Researcher: The target is a bacterial putative pterin-4-alpha-carbinolamine dehydratase.

Target sequence: MSKLSESEVAELLTALTDWELDPESGAIVRHLEFPTFADAIQFVNRVAQDADDHDHHPDIDIRYRRLKVALISHDVGGLTKRDSRMARLIDEQVRRSGM

Starting nanobody, numbered sequentially along the chain: QVQLVESGGGLVQPGGSLRLSCAASGFSISNYMFNWYRQVPGQGLEWVTSIFRNGITLYADSVKGRFTVSRDNPKSTVSLQMNSLKPEDTGVYYCMALYVGPGGPLHWGQGTQVTVSS

Predicted starting complex, target first:
């Protein structure tokens, strides 16, 4: 799986407007806040199932009802199509959460 | 009401420089990323550069090292400094602003002509 070019990263982030490029890690990051802690955990469980199904897992930081979800392909040290695919799945889970 | 207006295009000799400006009105640019595209005669739109709200920049291989994008949020402007211009840089340059966040709006400028010719 090859690392995305700068053109491909720009195209990705033009399409995925809820995600930002993190300069320190090179990951794409989405921040989320849920009405309750239980809602945040249920969302994480849904993302975990998608991640296991696609064998590609985000880094997830949970602070009460706030999440930081980060995607990067550590094996290539950058972004790949696996990251863009998982980002779209996560966006769909956000939509299904009514947010 | 909401507008992006490009300026600074013109005719320049190969090896010359131009500085394009993208001026935003009717909205704050602080939560927007910006893309520059160009339409080269006989081709579709080509992505040139992006500048994100945190100041990170990305460049097409064909312009890297020659072009520099910058933003000035207080002045509501994004600038594209184009150095060492080549005939293949000729085209209409468009800025595009994209809100970073849920349901984000997208705005296009009308374009400015850049012609690199002897």
């Amino acid at each position: 799986m090859s690392k995305l070019s700068e053109s491909e990263v720009a195209e990705l982030l033009t399409a995925l407007t809820d995600w930002e490029l993190d300069p320190e890690s090179g990951a794409i990051v989405r921040h989320l806040e849920f009405p309750t802690f239980a809602d945040a955990i249920q969302f994480v469980n849904r993302v975990a199932q998608d991640a296991d199904d696609h064998d590609h897992h985000p880094d997830i930081d949970i602070r009460y009802r706030r999440l930081k979800v980060a995607l990067i392909s550590h094996d290539v040290g950058g972004l790949t199509k696996r990251d863009s695919r998982m980002a779209r799945l996560i966006d769909e889970q956000v939509r299904r959460s009514g947010m | 009401q909401v507008q992006l207006v490009e300026s600074g295009g013109g005719l320049v000799q190969p090896g010359g420089s131009l500085r394009l400006s993208c001026a935003a009105s009717g909205f704050s640019i602080s939560n927007y990323m910006f893309n520059w595209y160009r339409q080269v005669p006989g081709q579709g739109l080509e992505w040139v550069t992006s500048i994100f709200r945190n100041g990170i920049t990305l460049y097409a291989d064909s312009v890297k090292g020659r072009f520099t994008v910058s933003r000035d949020n207080p002045k509501s402007t994004v600038s594209l400094q184009m150095n060492s211009l080549k005939p293949e840089d000729t085209g209409v340059y468009y800025c595009m602003a994209l809100y970073v966040g849920p349901g984000g709006p997208l705005h296009w400028g009308q374009g400015t002509q850049v012609t690199v010719s002897s």

Modeller: Every structure here, and every gain, loss or lack of change, is a computational estimate rather than a measurement.

Researcher: The first round swaps the nanobody's Ile56 to Thr. This CDR2 residue rests against the target's Leu21 and Pro23. What happens?

Modeller: The swap is predicted to impair binding severely, and no reliable complex emerges. Threonine is smaller and more polar, so it probably covers that hydrophobic patch poorly. The starting design remains the template, the best so far, on which each round builds.

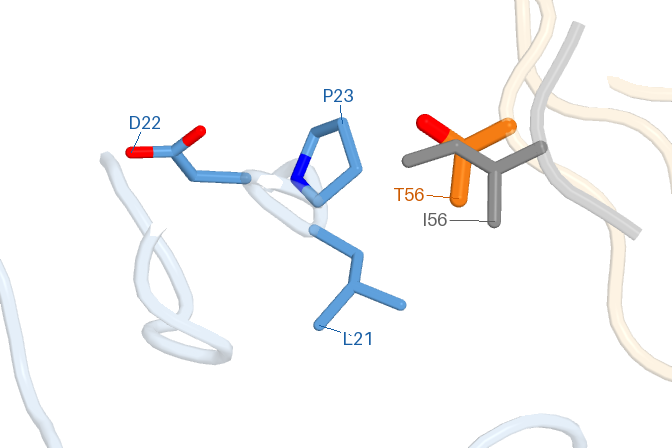
Ile56 to Thr near the target's Leu21, Asp22 and Pro23, with the old side chain gray, the new one orange and target residues blue. Dashes in these pictures mark polar contacts in a single prediction; only those that persist from model to model count as bonds in the text.

Researcher: What if Ile56 to Thr comes with Ser28 to Thr and Tyr99 to Arg? Ser28 in CDR1 has no lasting target contact, and Tyr99 in CDR3 just grazes the target's Thr17.

Modeller: This variant is expected to be a weaker binder, though the drop is smaller. Thr56 keeps the target's Pro23 but loses Leu21, which the nanobody's Leu58 now touches. Thr28 and Arg99 engage no more than their predecessors, so the contacts don't explain the milder loss.

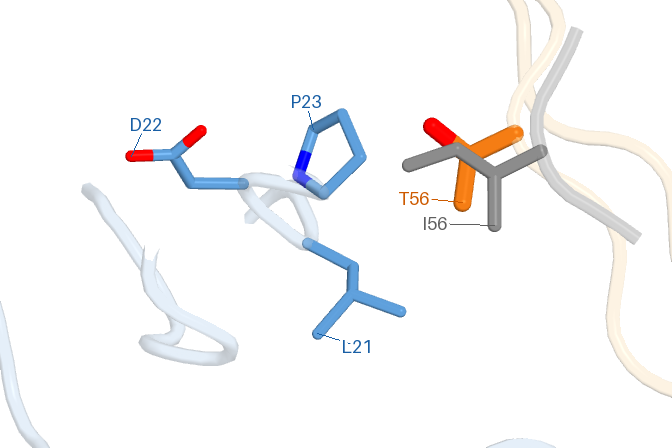
Ile56 to Thr beside the target's Leu21, Asp22 and Pro23.

Researcher: Next come Asn35 to Arg, Ser50 to Tyr and Tyr99 to Phe. Asn35 in CDR1 hydrogen-bonds to the target's Thr14, Ser50 in CDR2 brushes its Ala10, and Tyr99 its Thr17.

Modeller: Together they are computed to be very unfavorable, with no dependable placement on the target. Two much larger side chains facing the target's helix may crowd it, but no single swap can be blamed.

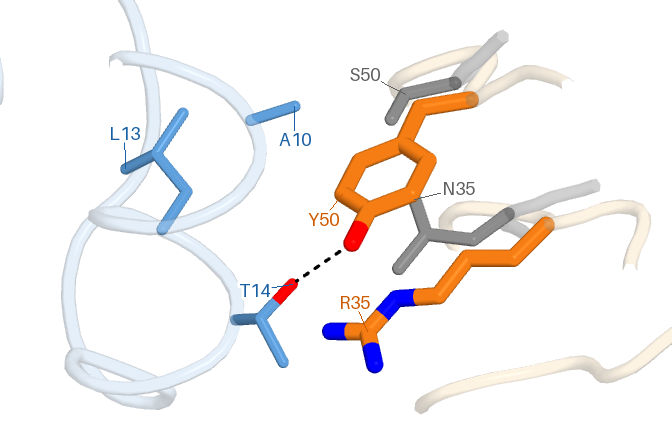
Asn35 to Arg and Ser50 to Tyr, with the target's Ala10, Leu13 and Thr14.

Researcher: And Leu98 to Phe? That CDR3 leucine lies against the target's Thr14 and Thr17.

Modeller: By the model, the nanobody becomes far less likely to bind, and its position is uncertain. A rigid aromatic ring may not fit where the target's helix gives way to a loop.

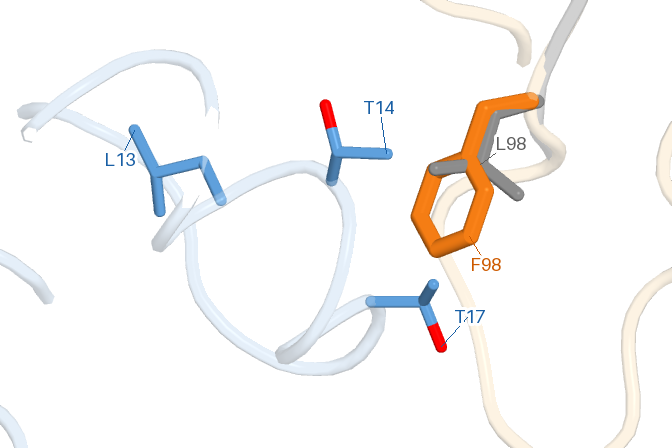
Leu98 to Phe overlaid on the template's pose, near the target's Leu13, Thr14 and Thr17.

Researcher: Phe52 in CDR2 sits against the target's Leu13. How does Phe52 to Arg fare?

Modeller: A much weaker binder is expected, with no trustworthy pose. Pressing a charged group against a leucine probably costs it its water without offering a partner in return.

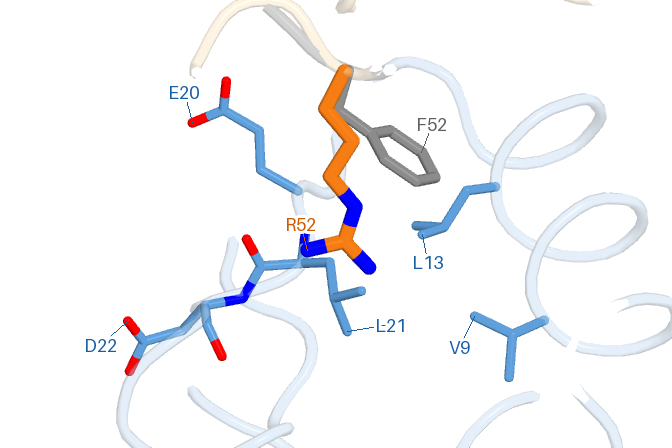
Phe52 to Arg overlaid on the template's pose, with the target's Val9, Leu13, Glu20 and Leu21.

Researcher: Now take Arg53 to His, Tyr59 to Ile and Gly101 to Phe. Arg53 in CDR2 forms a salt bridge with the target's Glu20. The backbones of Tyr59 and Gly101 hydrogen-bond to its Glu6 and Thr17, respectively.

Modeller: The combination is predicted to impair binding greatly and yields no convincing complex. Histidine is shorter than arginine and mostly neutral, while phenylalanine adds bulk where the backbones meet. Either could matter, as could the swap at 59.

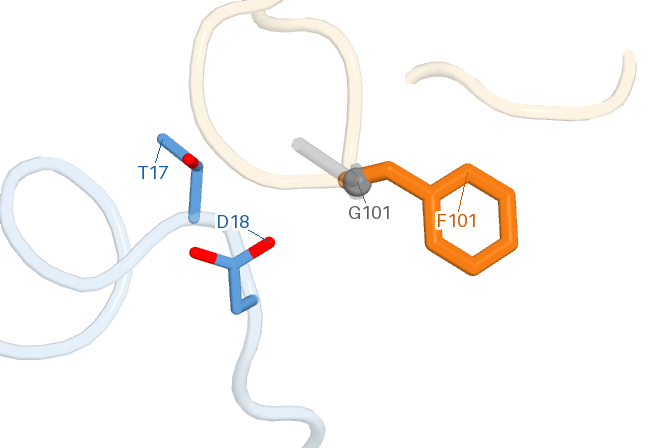
Gly101 to Phe overlaid on the template's pose, by the target's Thr17 and Asp18.

Researcher: What about Gly103 to Ser, a CDR3 position with no persistent target contact?

Modeller: It is computed to be favorable, and Ser103 joins the template. The serine makes no regular contact either, so the interface offers no explanation. It might restrain a flexible loop.

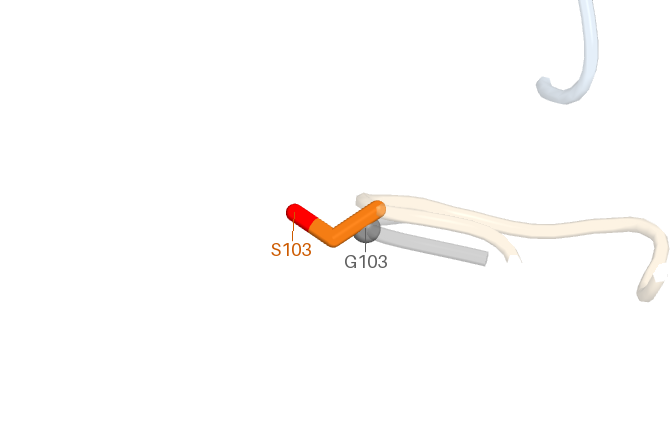
Gly103 to Ser, with no target residue near enough to be drawn.

Researcher: Then Leu98 to Gln, again replacing the leucine that lies on the target's Thr14 and Thr17?

Modeller: That design is much less likely to bind, by the model. Gln98 still touches both threonines and hydrogen-bonds to the backbone of the target's Leu13 and Thr14. The nanobody's Phe52 and Asn54 also gain contact with the target's Leu21 and Pro23, respectively. However, its Asn35 loses the bond to the target's Thr14, and its Gly101 loses one to Thr17. This exchange of contacts doesn't clearly account for so large a drop.

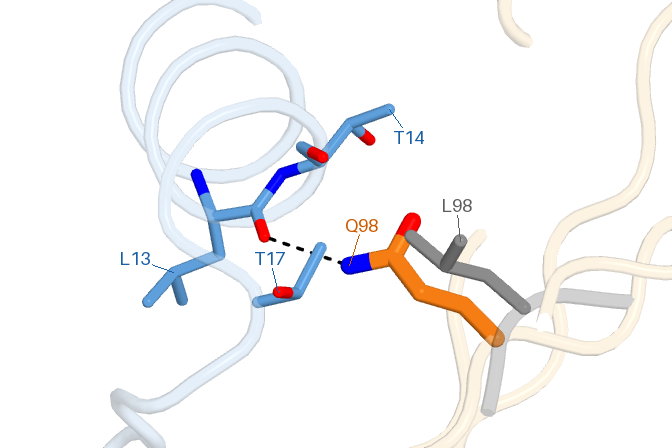
Leu98 to Gln among the target's Leu13, Thr14 and Thr17.

Researcher: This round pairs Met33 to Asn with Pro102 to Arg. Met33 in CDR1 skims the target's Leu13 and Thr14, and Pro102 in CDR3 leans on its Asp18.

Modeller: The pair is predicted to improve binding, and both swaps are carried forward. Asn33 has no lasting contact, and the nanobody's Asn35 loses its bond to the target's Thr14, so that bond seems dispensable. The backbone of Arg102 hydrogen-bonds to the target's Asp18. Gaining a backbone NH, which proline lacks, may help, though the two swaps can't be separated.

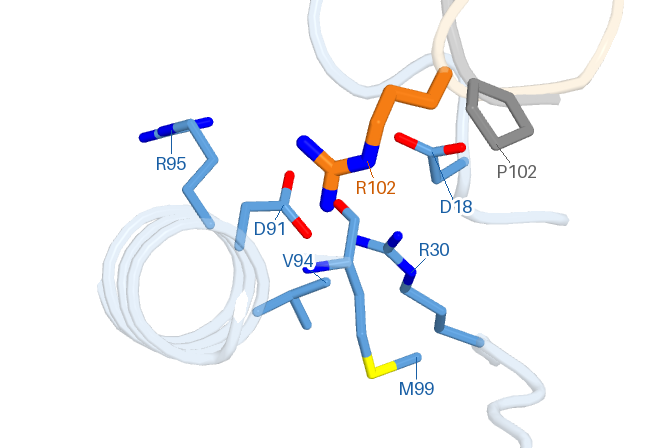
Pro102 to Arg, with target residues including Asp18, Arg30, Asp91 and Arg95.

Researcher: Val100 in CDR3 nestles against the target's Glu20. What does Val100 to Asn do?

Modeller: It is computed to be strongly unfavorable. Asn100 trades that contact for hydrogen bonds to the backbone of the target's Thr17 and Trp19, and the nanobody's Arg102 adds a backbone bond to Thr17. Valine's nonpolar fit may be worth more, since new hydrogen bonds largely replace ones already made with water.

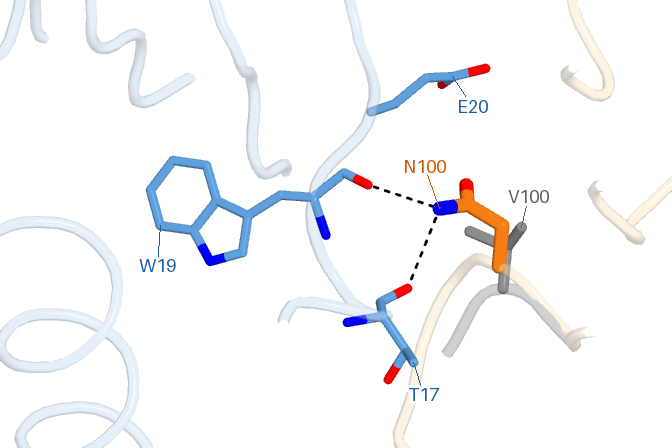
Val100 to Asn beside the target's Thr17, Trp19 and Glu20.

Researcher: Consider Arg53 to Gln, Val100 to Ala and Arg102 to Phe. Arg53 and Val100 both touch the target's Glu20, the former through a salt bridge, and Arg102's backbone bonds to its Asp18.

Modeller: Expect a far weaker binder, for which no credible pose is found. The target's Glu20 would lose both a charge partner and some nonpolar contact, which is a plausible cause, though Phe102 may contribute.

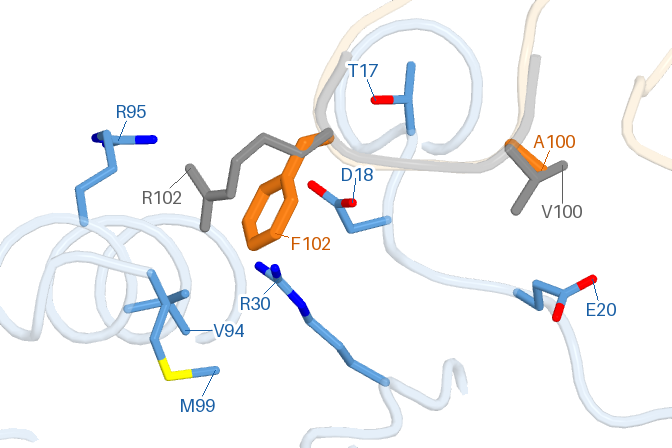
Arg102 to Phe and Val100 to Ala overlaid on the template's pose, near the target's Thr17, Asp18 and Glu20.

Researcher: How about Phe52 to Glu with Arg102 to Met? The old residues meet the target's Leu13 and Asp18, respectively.

Modeller: Binding becomes much less likely, by the model, and the complex is unresolved. As with arginine at 52, a charge would face the target's leucine, and this one might also be repelled by its Glu20. Methionine's share is unknown.

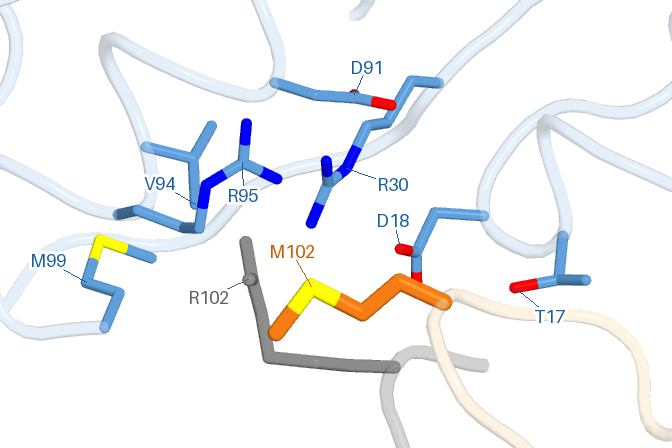
Arg102 to Met overlaid on the template's pose, with target residues including Thr17, Asp18 and Asp91.

Researcher: Suppose Arg102 to Met comes with Ile56 to Trp instead. That changes the residue bonded to the target's Asp18 and the one covering its Leu21 and Pro23.

Modeller: These swaps are predicted to impair binding heavily, leaving no reliable arrangement. Tryptophan is hydrophobic but may be too large for the patch. Met102 appears in both this round and the previous one, however, so it could be responsible too.

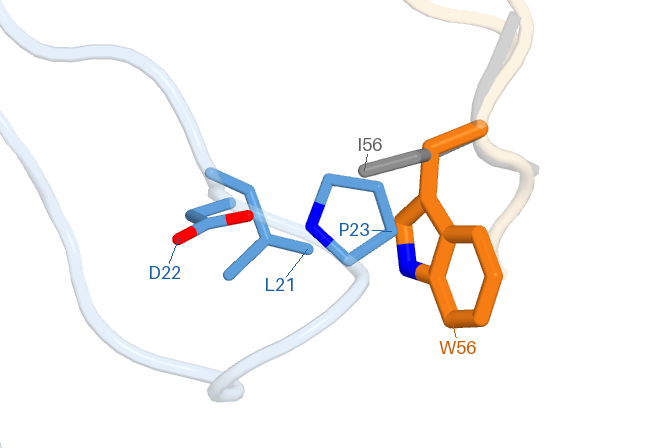
Ile56 to Trp by the target's Leu21, Asp22 and Pro23.

Researcher: And Gly101 to Ser alone? The glycine's backbone makes hydrogen bonds with the target's Thr17, including one from backbone to backbone.

Modeller: This small addition is computed to be highly unfavorable. Ser101 retains only the bond between backbones. The loop may need glycine's lack of a side chain, or its freedom to adopt unusual backbone angles.

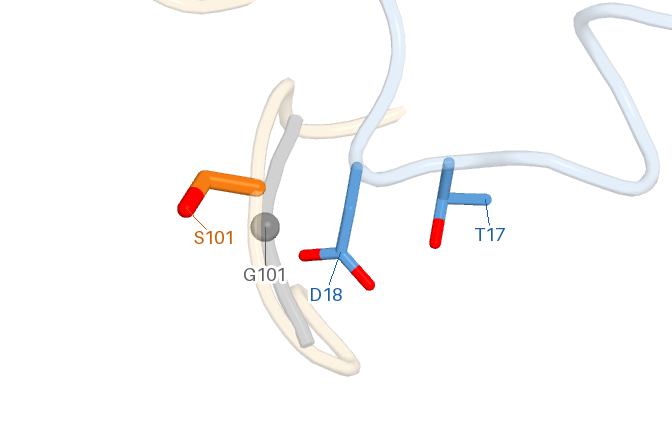
Gly101 to Ser next to the target's Thr17 and Asp18.

Researcher: Next are Leu58 to Ala and Tyr99 to Gln. Leu58 in CDR2 lies across the target's Glu6, Val9 and Ala10, while Tyr99 hardly reaches its Thr17.

Modeller: The result is expected to be a much weaker binder and has no settled pose. Alanine would probably leave a gap against the helix, making it the likelier cause, although it isn't tested alone.

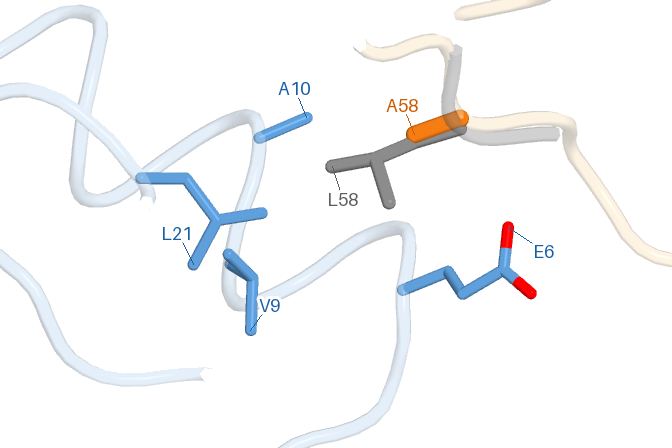
Leu58 to Ala, with the target's Glu6, Val9, Ala10 and Leu21.

Researcher: What of Arg53 to Tyr by itself? The arginine both lies against the target's Glu20 and pairs with its charge.

Modeller: By the model, this variant is far less likely to bind, and it can't be placed with confidence. Tyrosine offers bulk and a hydroxyl but no positive charge, which suggests the salt bridge matters.

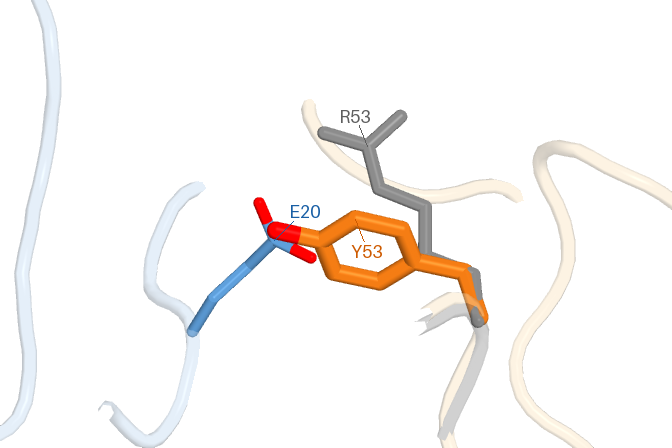
Arg53 to Tyr overlaid on the template's pose, beside the target's Glu20.

Researcher: Now three CDR3 swaps: Leu98 to Gln, Tyr99 to Arg and Leu106 to Lys. Leu98 rests on the target's Thr14 and Thr17, Tyr99 grazes its Thr17, and Leu106 has no regular contact.

Modeller: The trio is predicted to improve binding and becomes the template. Gln98 touches both threonines and hydrogen-bonds to the backbone of the target's Thr14. Arg99 and Lys106 only brush the target's Thr17 and Thr14, respectively, and Arg102 gains a backbone bond to Thr17. Added positive charge may suit this acidic face. Gln98 alone was computed to be very unfavorable on an earlier template, so its effect seems to depend on its companions or on the intervening swaps at 33 and 102.

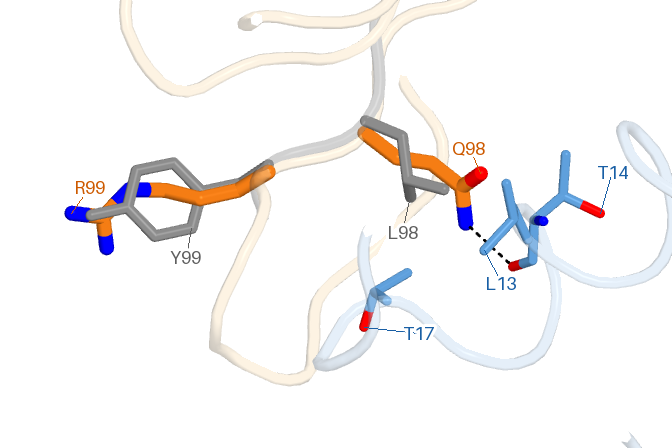
Leu98 to Gln and Tyr99 to Arg, with the target's Leu13, Thr14 and Thr17.

Researcher: What follows from Phe52 to Thr, Arg53 to Lys and Ser103 to Gln? Phe52 meets the target's Leu13, Arg53 pairs with its Glu20, and Ser103 now lightly touches its Thr17.

Modeller: Predicted binding is essentially unchanged, so the template stays. Thr52 only skims the target's Leu13, Lys53 preserves the salt bridge, and Gln103 hydrogen-bonds to the target's Asp18. Gains and losses may cancel. In this combination, at least, position 52 tolerates a smaller uncharged residue and position 53 another positive one.

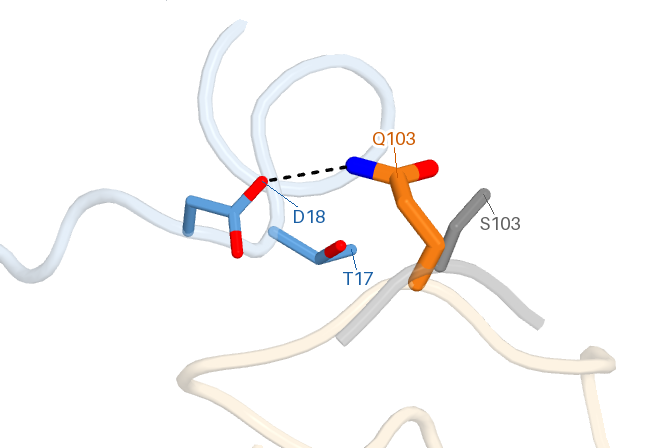
Ser103 to Gln near the target's Thr17 and Asp18.

Researcher: And Leu58 to Lys, Arg99 to Thr and Lys106 to Thr? Leu58 covers the target's Glu6, Val9 and Ala10, while the other two make glancing contact with its Thr17 and Thr14.

Modeller: The set is computed to be very unfavorable, without a dependable pose. Lysine would put a charge against the target's nonpolar Val9 and Ala10, and CDR3 loses two positive charges. Either could explain the drop.

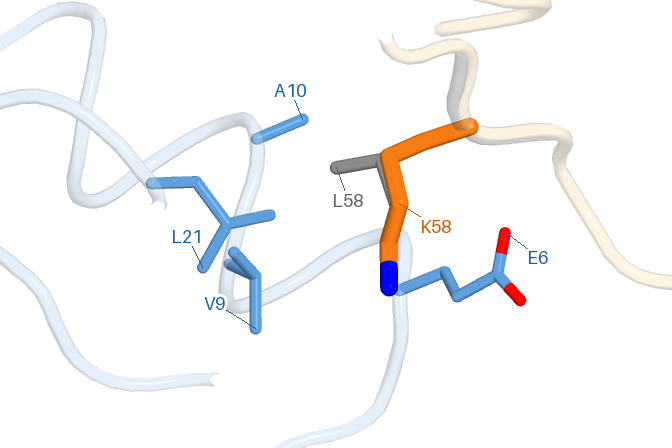
Leu58 to Lys overlaid on the template's pose, with the target's Glu6, Val9, Ala10 and Leu21.

Researcher: Which design comes out best, and what does this target want?

Modeller: The best carries Met33 to Asn, Leu98 to Gln, Tyr99 to Arg, Pro102 to Arg, Gly103 to Ser and Leu106 to Lys. It is expected to be a far stronger binder than the starting design, and its interface is predicted with confidence.

Its sequence is: QVQLVESGGGLVQPGGSLRLSCAASGFSISNYNFNWYRQVPGQGLEWVTSIFRNGITLYADSVKGRFTVSRDNPKSTVSLQMNSLKPEDTGVYYCMAQRVGRSGPKHWGQGTQVTVSS

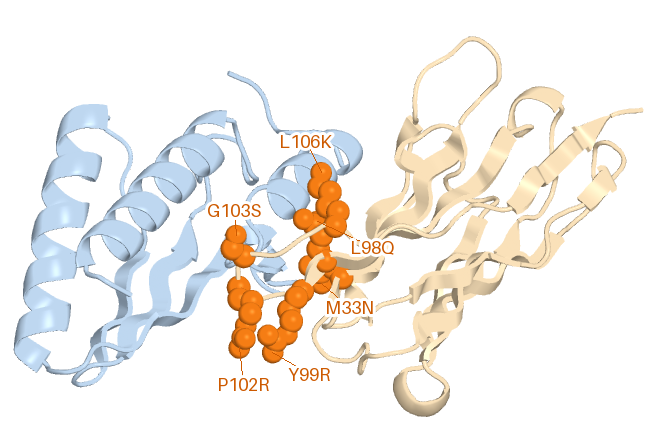
The whole final complex, with the target pale blue, the nanobody pale orange and side chains that differ from the start as orange spheres.

Modeller: The predictions favor nonpolar cover for the target's helix, from the nanobody's Leu58 and framework Trp47. The target's Glu6 is held by the nanobody's Lys64 and the backbone of Tyr59, although the framework contacts are never varied. Position 52 should stay uncharged against the target's Leu13. The target's Leu21 and Pro23 suit a medium hydrophobe such as Ile56, with the nanobody's Asn54 bonding to the backbone of Leu21. The target's Glu20 calls for a positive residue at 53 and valine at 100.

In CDR3, the predictions favor Gly101 and Arg102 making backbone bonds to the target's Thr17, and Ser103 over glycine. Gln98 suits the target's Thr14 only in the later design, which also has positive residues at 99 and 106. They argue against aromatic rings at 53 and 98, against side chains at 101, and against giving up a close nonpolar fit merely to add hydrogen bonds.